Interviewer: The target is the sulfurtransferase TusA from Actinomycetota: MSGPEEVLDCRGQRCPLPVINLARRLPELPVGAVVRVLADDPAAAVDIPAWCRMRGQEFVAAHPEGPGYDVRRRH

The starting antibody Fv, numbered sequentially along each chain, is: VH: QVQLVQSGAEVKKPGSSVKVSCKASGYTFTKYLIEWVRQAPGQGLEWMGIIDLLTGIKSYNQRFKGRVTITADESTSTAYMELSSLRSEDTAVYYCARGEDDNGDELWLWGQGTLVTVSS VL: DIVMTQTPLSLSVTPGQPASISCRSSQSVVGYNGRTLLHWYLQKPGQSPQLLIYEVSNRASGVPDRFSGSGSGTDFTLKISRVEAEDVGVYYCMQNSQTSLTFGQGTKLEIK

The predicted pose of the binder on its target:
């Protein structure tokens, strides 16, 4: 698979809403799938990686040119 | 067996608070999210809020204006919903529910419900 | 909030006959992930709600194939091809395309 399997467009939402949406939707995808979260709240740059660490999911990348955060379902 | 077991029915006076418990068994408590939903007698279902049990991140239905507090105790595998400043309109059955991550099922596991009656 | 409107609110069906329940949303129920997040529940008398259909048309585990869901946009339908006595209860549609979940007001199905 090149690129994300799913995009969550959470632009315009304040944290923690993008993280809640990620938490609801990631389990709907197969293990190994990548979700790109679009979030323009600056707190997302901290909150999404932190959520991944606590949940044991993989924080793949932040995209420096846009509001995208790639998360891989590990389990 | 996988289940959510809730605390028993309560009778409360207006202005007081109630705290309903929801104990999980048969699975890893913190793996999932818990959502709270209520149902007034003879009425439909109303969503109250959600908690990510591992991280403590939560969101509430704005309609409750800060009267709802959702918490969890990992050591007892128990989630709680507290509703303060009770009114007669808060008389309802309160449910906890959980989704399924392997099949994409939305709110497939429900507790048995807790009747809260608010009367003077 | 997205308002979910069900019709009819009450339905009386002869056993073995089909039933159809409509759910209309006040706005799109396409979630942040591009999926149509419209689901159906049955609450049998005295019981907790149980999931029947998720994401418009997918039957939950253990749900008989006489139940089917369809629809798109803002208009959705639950169909029961042959109503049985065990199908009695209140049917709800639900959306979780937004952070707040909302339910339809319910459709009570009875046997006549």
């Amino acid at each position: 698979m090149s690129g994300p399997e799913e995009v969550l467009d959470c632009r315009g939402q304040r944290c923690p809403l993008p993280v809640i949406n990620l938490a609801r939707r990631l389990p709907e995808l197969p293990v190994g799938a990548v979700v790109r979260v679009l979030a323009d709240d600056p707190a997302a740059a901290v909150d999404i990686p932190a959520w991944c660490r606590m949940r044991g999911q993989e924080f793949v990348a932040a995209h420096p040119e846009g509001p995208g955060y790639d998360v891989r379902r590990r389990h | 067996q996988v289940q959510l077991v809730q605390s028993g029915a309560e009778v409360k006076k207006p202005g007081s608070s109630v705290k309903v418990s929801c104990k999980a068994s048969g699975y890893t408590f913190t793996k999932y999210l818990i959502e709270w939903v209520r149902q007034a007698p003879g009425q439909g279902l109303e969503w109250m809020g959600i908690i990510d049990l591992l991280t403590g991140i939560k969101s509430y239905n704005q309609r409750f204006k800060g009267r709802v507090t959702i918490t969890a105790d990992e050591s007892t595998s128990t989630a709680y919903m507290e509703l303060s400043s009770l009114r007669s309109e808060d008389t309802a059955v309160y449910y906890c529910a959980r989704g399924e991550d392997d099949n994409g099922d939305e709110l497939w596991l429900w507790g048995q419900g807790t009747l809260v009656t608010v009367s003077s | 909030d997205i308002v979910m409107t069900q019709t009819p609110l009450s339905l009386s069906v002869t056993p073995g006959q089909p039933a159809s329940i409509s759910c209309r949303s006040s706005q799109s129920v396409v979630g942040y992930n591009g999926r149509t997040l419209l689901h159906w529940y049955l609450q049998k008398p005295g019981q907790s709600p149980q999931l029947l259909i998720y994401e418009v048309s997918n039957r939950a585990s253990g749900v008989p194939d006489r139940f089917s869901g369809s629809g798109s946009g803002t208009d959705f339908t639950l169909k029961i091809s042959r109503v049985e006595a065990e199908d009695v209860g209140v049917y709800y549609c639900m959306q979780n395309s937004q952070t707040s979940l909302t339910f339809g007001q319910g459709t009570k199905l009875e046997i006549k």

Designer: Every structure and outcome here comes from a model's prediction, with nothing measured in a lab.

Interviewer: What happens when light-chain Y32S and T99V come together?

Designer: Y32 starts against target L8, while T99 touches target L17 and makes a backbone hydrogen bond to target R24. The modelled interface improves, and this mutant becomes the current lead. S32 keeps L8 and adds hydrogen bonds to the backbone of target D9. V99 retains threonine's contacts and reaches target I20. Serine probably allows a closer approach and valine suits a hydrophobic patch, but neither swap can be credited alone.

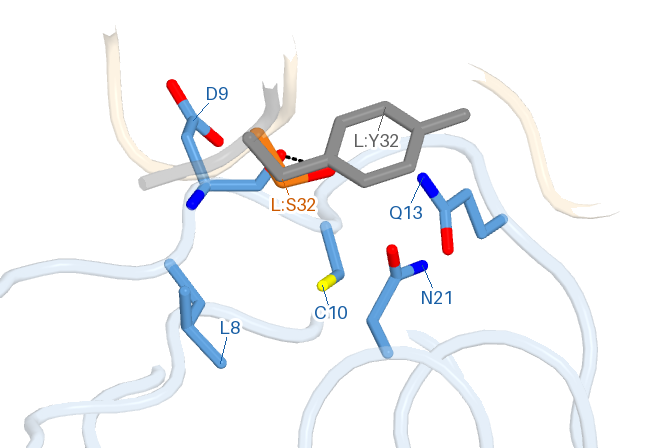
Light-chain Y32S near target L8 and D9, with the old side chain gray, the new one orange and target residues blue. Dashes in these pictures mark polar contacts in a single prediction; the discussion ignores those that don't recur across predictions.

Interviewer: And heavy-chain I57W?

Designer: I57 rests on target P16 and I20. The calculation strongly disfavors tryptophan and cannot place the antibody reliably. The large ring may not fit where isoleucine sits.

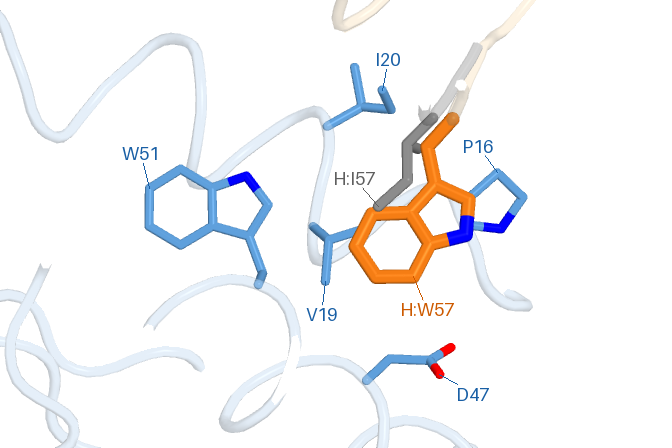
Heavy-chain I57W with target P16, V19, I20, D47 and W51.

Interviewer: What does light-chain R35Q do?

Designer: R35 forms salt bridges with target E6 and E28, although target R25 brings another positive charge nearby. The mutant is less likely to bind, by the model. Glutamine holds no lasting contact, which suggests that the attraction to the acids is worth more than any repulsion costs.

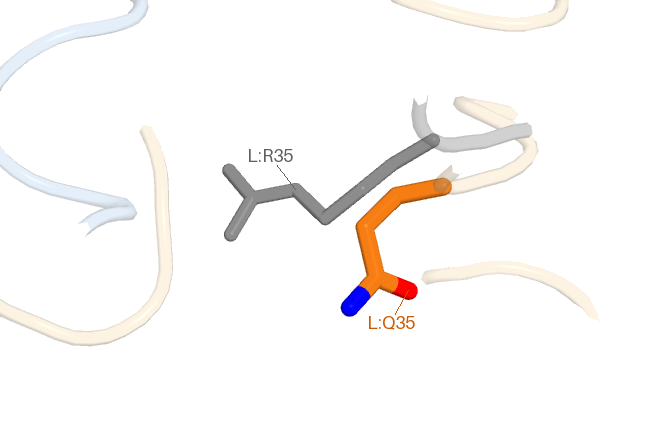
Light-chain R35Q, with the old binder overlaid on the new pose and no target residue near enough to draw.

Interviewer: How about N96S, in the third light-chain binding loop?

Designer: N96 has a backbone hydrogen bond with target R25. The calculation favors serine, so it joins the current lead. S96 only grazes R25, while light-chain L101 now meets target R24. The smaller residue may let the loop settle differently, though the contacts leave the reason uncertain.

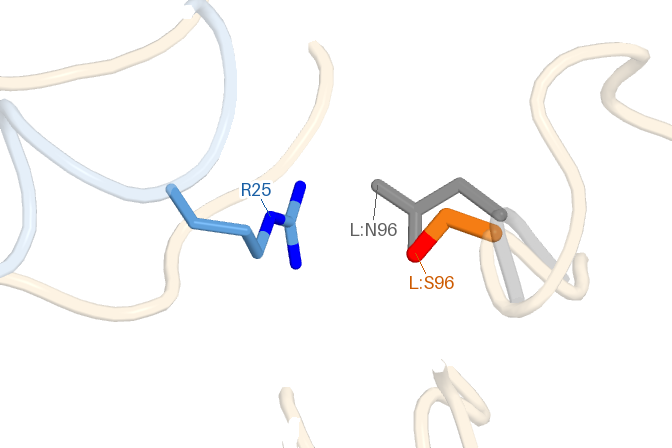
Light-chain N96S beside target R25.

Interviewer: What comes of light-chain R35N?

Designer: Arginine still pairs with target E6 and E28 in the current lead. With asparagine, the modelled interface deteriorates sharply. A hydrogen bond to E6 replaces the salt bridges, and heavy-chain L33 and I50 lose their packing against target R24. A short, neutral amide apparently cannot hold the same arrangement.

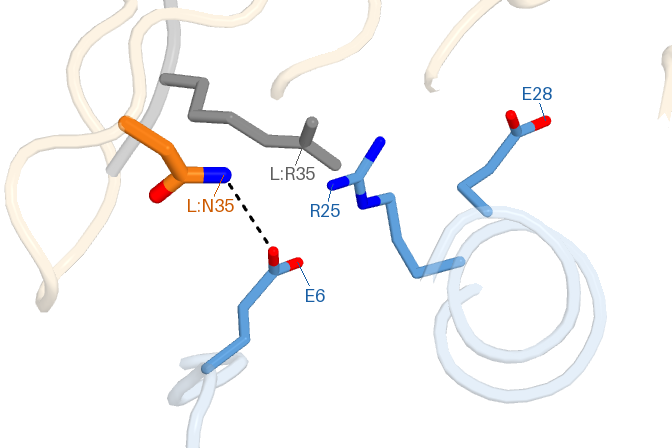
Light-chain R35N with target E6, R25 and E28.

Interviewer: And heavy-chain K58T?

Designer: K58 just brushes target P16 and I20. The prediction is essentially unchanged, so the current lead keeps lysine. Threonine skims P16, consistent with a position at the interface's edge.

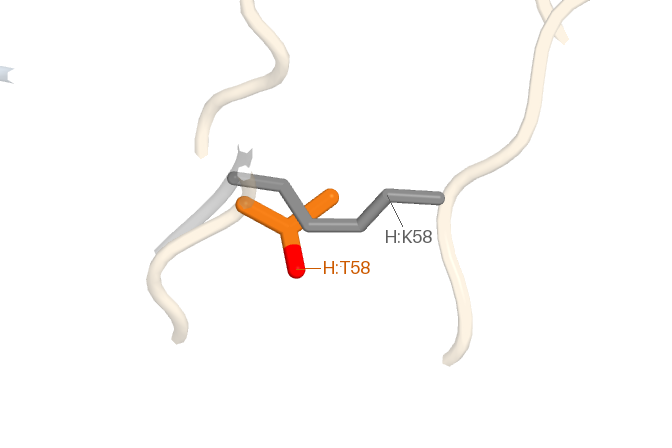
Heavy-chain K58T, with no target residue near enough to draw.

Interviewer: Suppose heavy-chain S59L is paired with light-chain S32K?

Designer: S59 lightly touches target L17 and I20. S32 lies against target L8 and hydrogen-bonds to target D9 and Q13. By the model, this mutant is far less likely to bind, and no dependable pose emerges. Either larger side chain could crowd the target, but their effects cannot be separated.

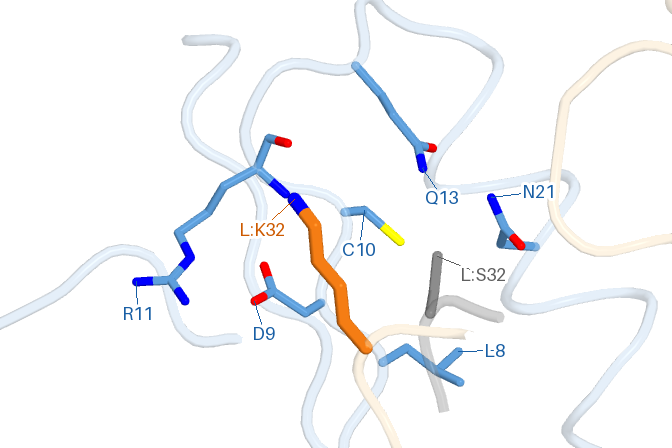
Light-chain S32K overlaid on the earlier pose, near target L8, D9, R11 and Q13.

Interviewer: How does light-chain L101D fare?

Designer: L101 leans on target R24. Aspartate is disfavored by the calculation, even though it forms a salt bridge with that arginine. R24 loses its backbone hydrogen bonds with light-chain Q98 and V99, along with its packing against heavy-chain L33. The new charge seems to draw it away from established partners.

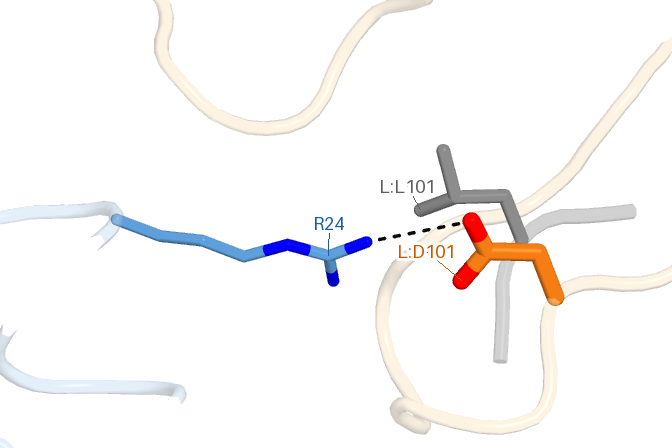
Light-chain L101D beside target R24.

Interviewer: What about heavy-chain K58L?

Designer: Lysine has only glancing contact with target P16 and I20. The calculation rates leucine about the same, and it is not carried forward. It brushes the same residues, so the extra hydrophobicity probably finds little to cover.

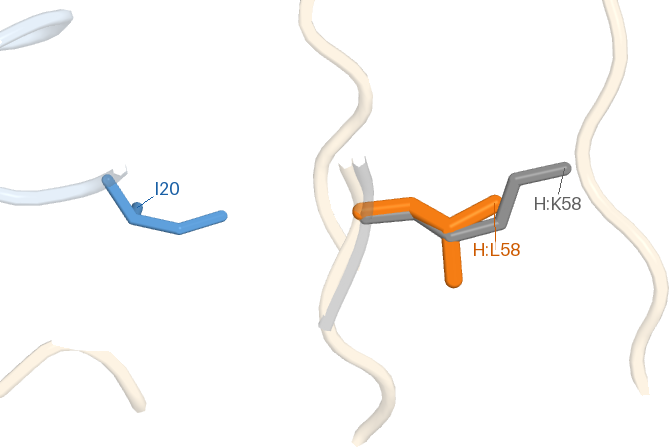
Heavy-chain K58L beside target I20.

Interviewer: And light-chain G31T?

Designer: G31 has no consistent contact with the target. Here the modelled interface improves, and threonine enters the current lead. It packs against target E6, while neighboring light-chain S32 leaves target L8 and D9 to hydrogen-bond with the backbone of target V7. Light-chain R35 also gains packing on target E28. Replacing flexible glycine may steady the loop in a new position along the target's strand.

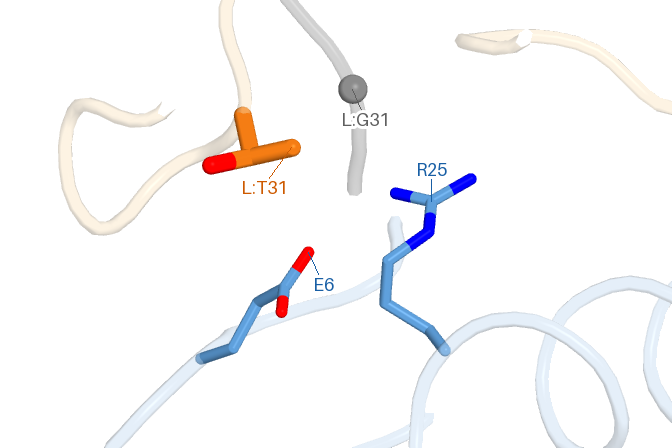
Light-chain G31T near target E6 and R25, with the old binder overlaid on the new pose.

Interviewer: What is the effect of heavy-chain E35Q?

Designer: E35 makes a salt bridge with target R24. The swap is heavily disfavored by the calculation, which yields no trustworthy complex. Glutamine is nearly the same size as glutamate, so the missing charge is the likely cause.

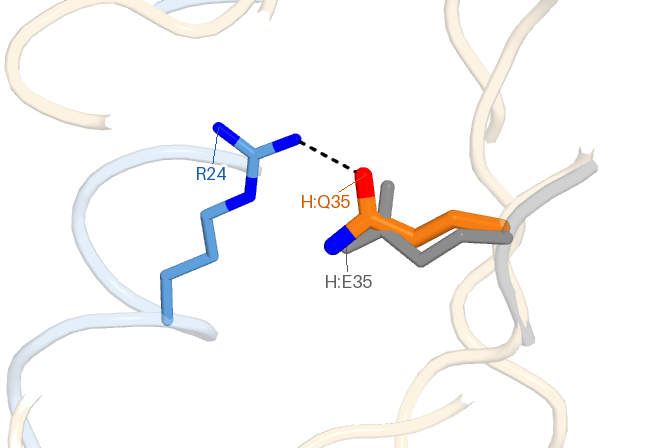
Heavy-chain E35Q beside target R24.

Interviewer: And heavy-chain D105R together with light-chain R35F?

Designer: D105 touches target R24, pairs with target R25 and makes a backbone hydrogen bond to target E28, despite their like charges. R35 forms a salt bridge with E28. The modelled interface deteriorates greatly. The antibody adopts a different pose, with R105 against target L17 and F35 lacking a stable partner. Disrupted charge pairing is a plausible reason, though each swap's share is unknown.

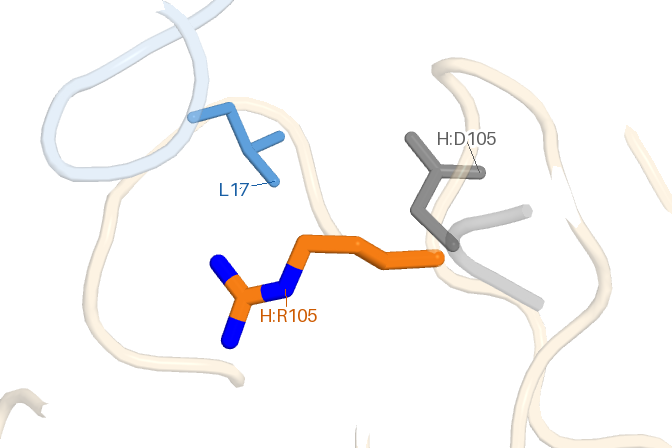
Heavy-chain D105R near target L17, with the old binder overlaid on the new pose.

Interviewer: How does light-chain R35N behave now that T31 is present?

Designer: In this lead, R35 both packs against target E28 and pairs with its charge. Asparagine again makes binding much less likely, by the model. It only skims target E6 and R25, and heavy-chain I50 loses contact with target R24. A new salt bridge from heavy-chain D101 to target R73 apparently cannot compensate.

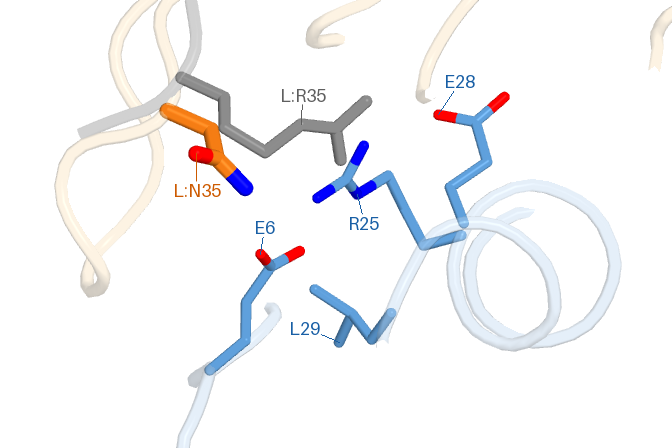
Light-chain R35N with target E6, R25, E28 and L29.

Interviewer: What happens with heavy-chain I50Q?

Designer: I50 sits against target I20 and R24. The modelled interface deteriorates severely, and the antibody can no longer be placed with any certainty. A polar amide is probably a poor match for the nonpolar surface formed by I20 and the hydrocarbon stem of R24.

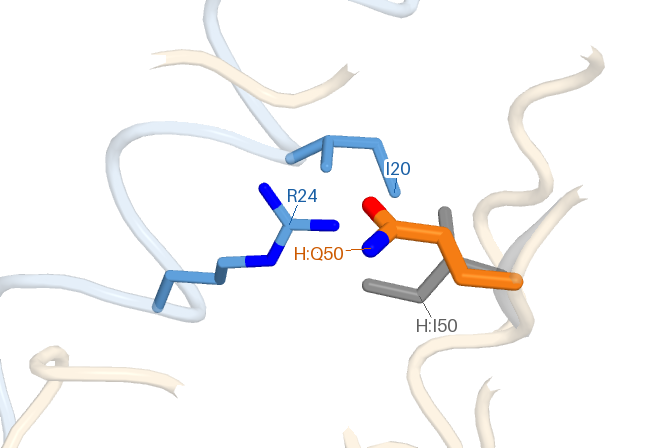
Heavy-chain I50Q overlaid on the earlier pose, near target I20 and R24.

Interviewer: And light-chain R35K?

Designer: That puts a different positive side chain in place of the arginine contacting target E28. The calculation disfavors it. Lysine makes only faint contact with target E6, E28 and L29, without the salt bridge. Charge alone seems insufficient, and arginine's reach and broad, flat tip probably matter too.

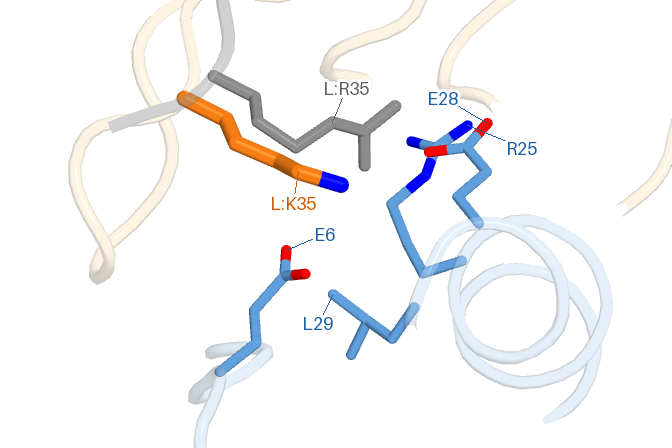
Light-chain R35K with target E6, R25, E28 and L29.

Interviewer: Which design comes out best overall?

Designer: The one carrying light-chain G31T, Y32S, N96S and T99V. The calculation favors it by a wide margin over the start and predicts its interface confidently. Its sequence is: VH: QVQLVQSGAEVKKPGSSVKVSCKASGYTFTKYLIEWVRQAPGQGLEWMGIIDLLTGIKSYNQRFKGRVTITADESTSTAYMELSSLRSEDTAVYYCARGEDDNGDELWLWGQGTLVTVSS VL: DIVMTQTPLSLSVTPGQPASISCRSSQSVVTSNGRTLLHWYLQKPGQSPQLLIYEVSNRASGVPDRFSGSGSGTDFTLKISRVEAEDVGVYYCMQSSQVSLTFGQGTKLEIK

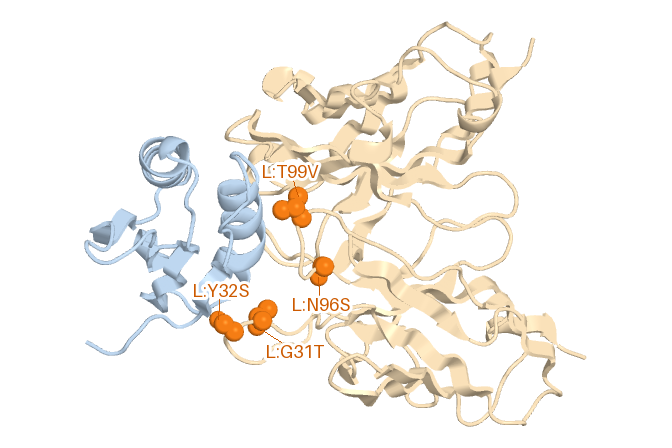
The whole final complex, with the target pale blue, the binder pale orange and side chains that differ from the start as orange spheres.

Interviewer: So what does this target want from a binder?

Designer: The predictions favor well-placed partners for its charged helical residues. Target R24 wants an acid at heavy-chain 35, hydrophobic neighbors, and backbone hydrogen bonds with light-chain 98 and 99. Target E28 is best served by arginine at light-chain 35. Heavy-chain D105 and D52 pair with target R25 and R55, respectively, though neither is tested alone.

The hydrophobic patch around target I20 suits isoleucine at heavy-chain 50 and 57, and accommodates valine at light-chain 99. Along target E6 and V7, the favored design has small polar residues, threonine and serine at light-chain 31 and 32. Serine is also preferred at light-chain 96, while heavy-chain 58 tolerates both substitutions tried.

The predictions argue against neutralizing heavy-chain E35, replacing light-chain R35, or putting a bulky ring at heavy-chain 57 or a polar amide at heavy-chain 50. They also discourage an acid at light-chain 101, where a new salt bridge comes at the expense of existing contacts.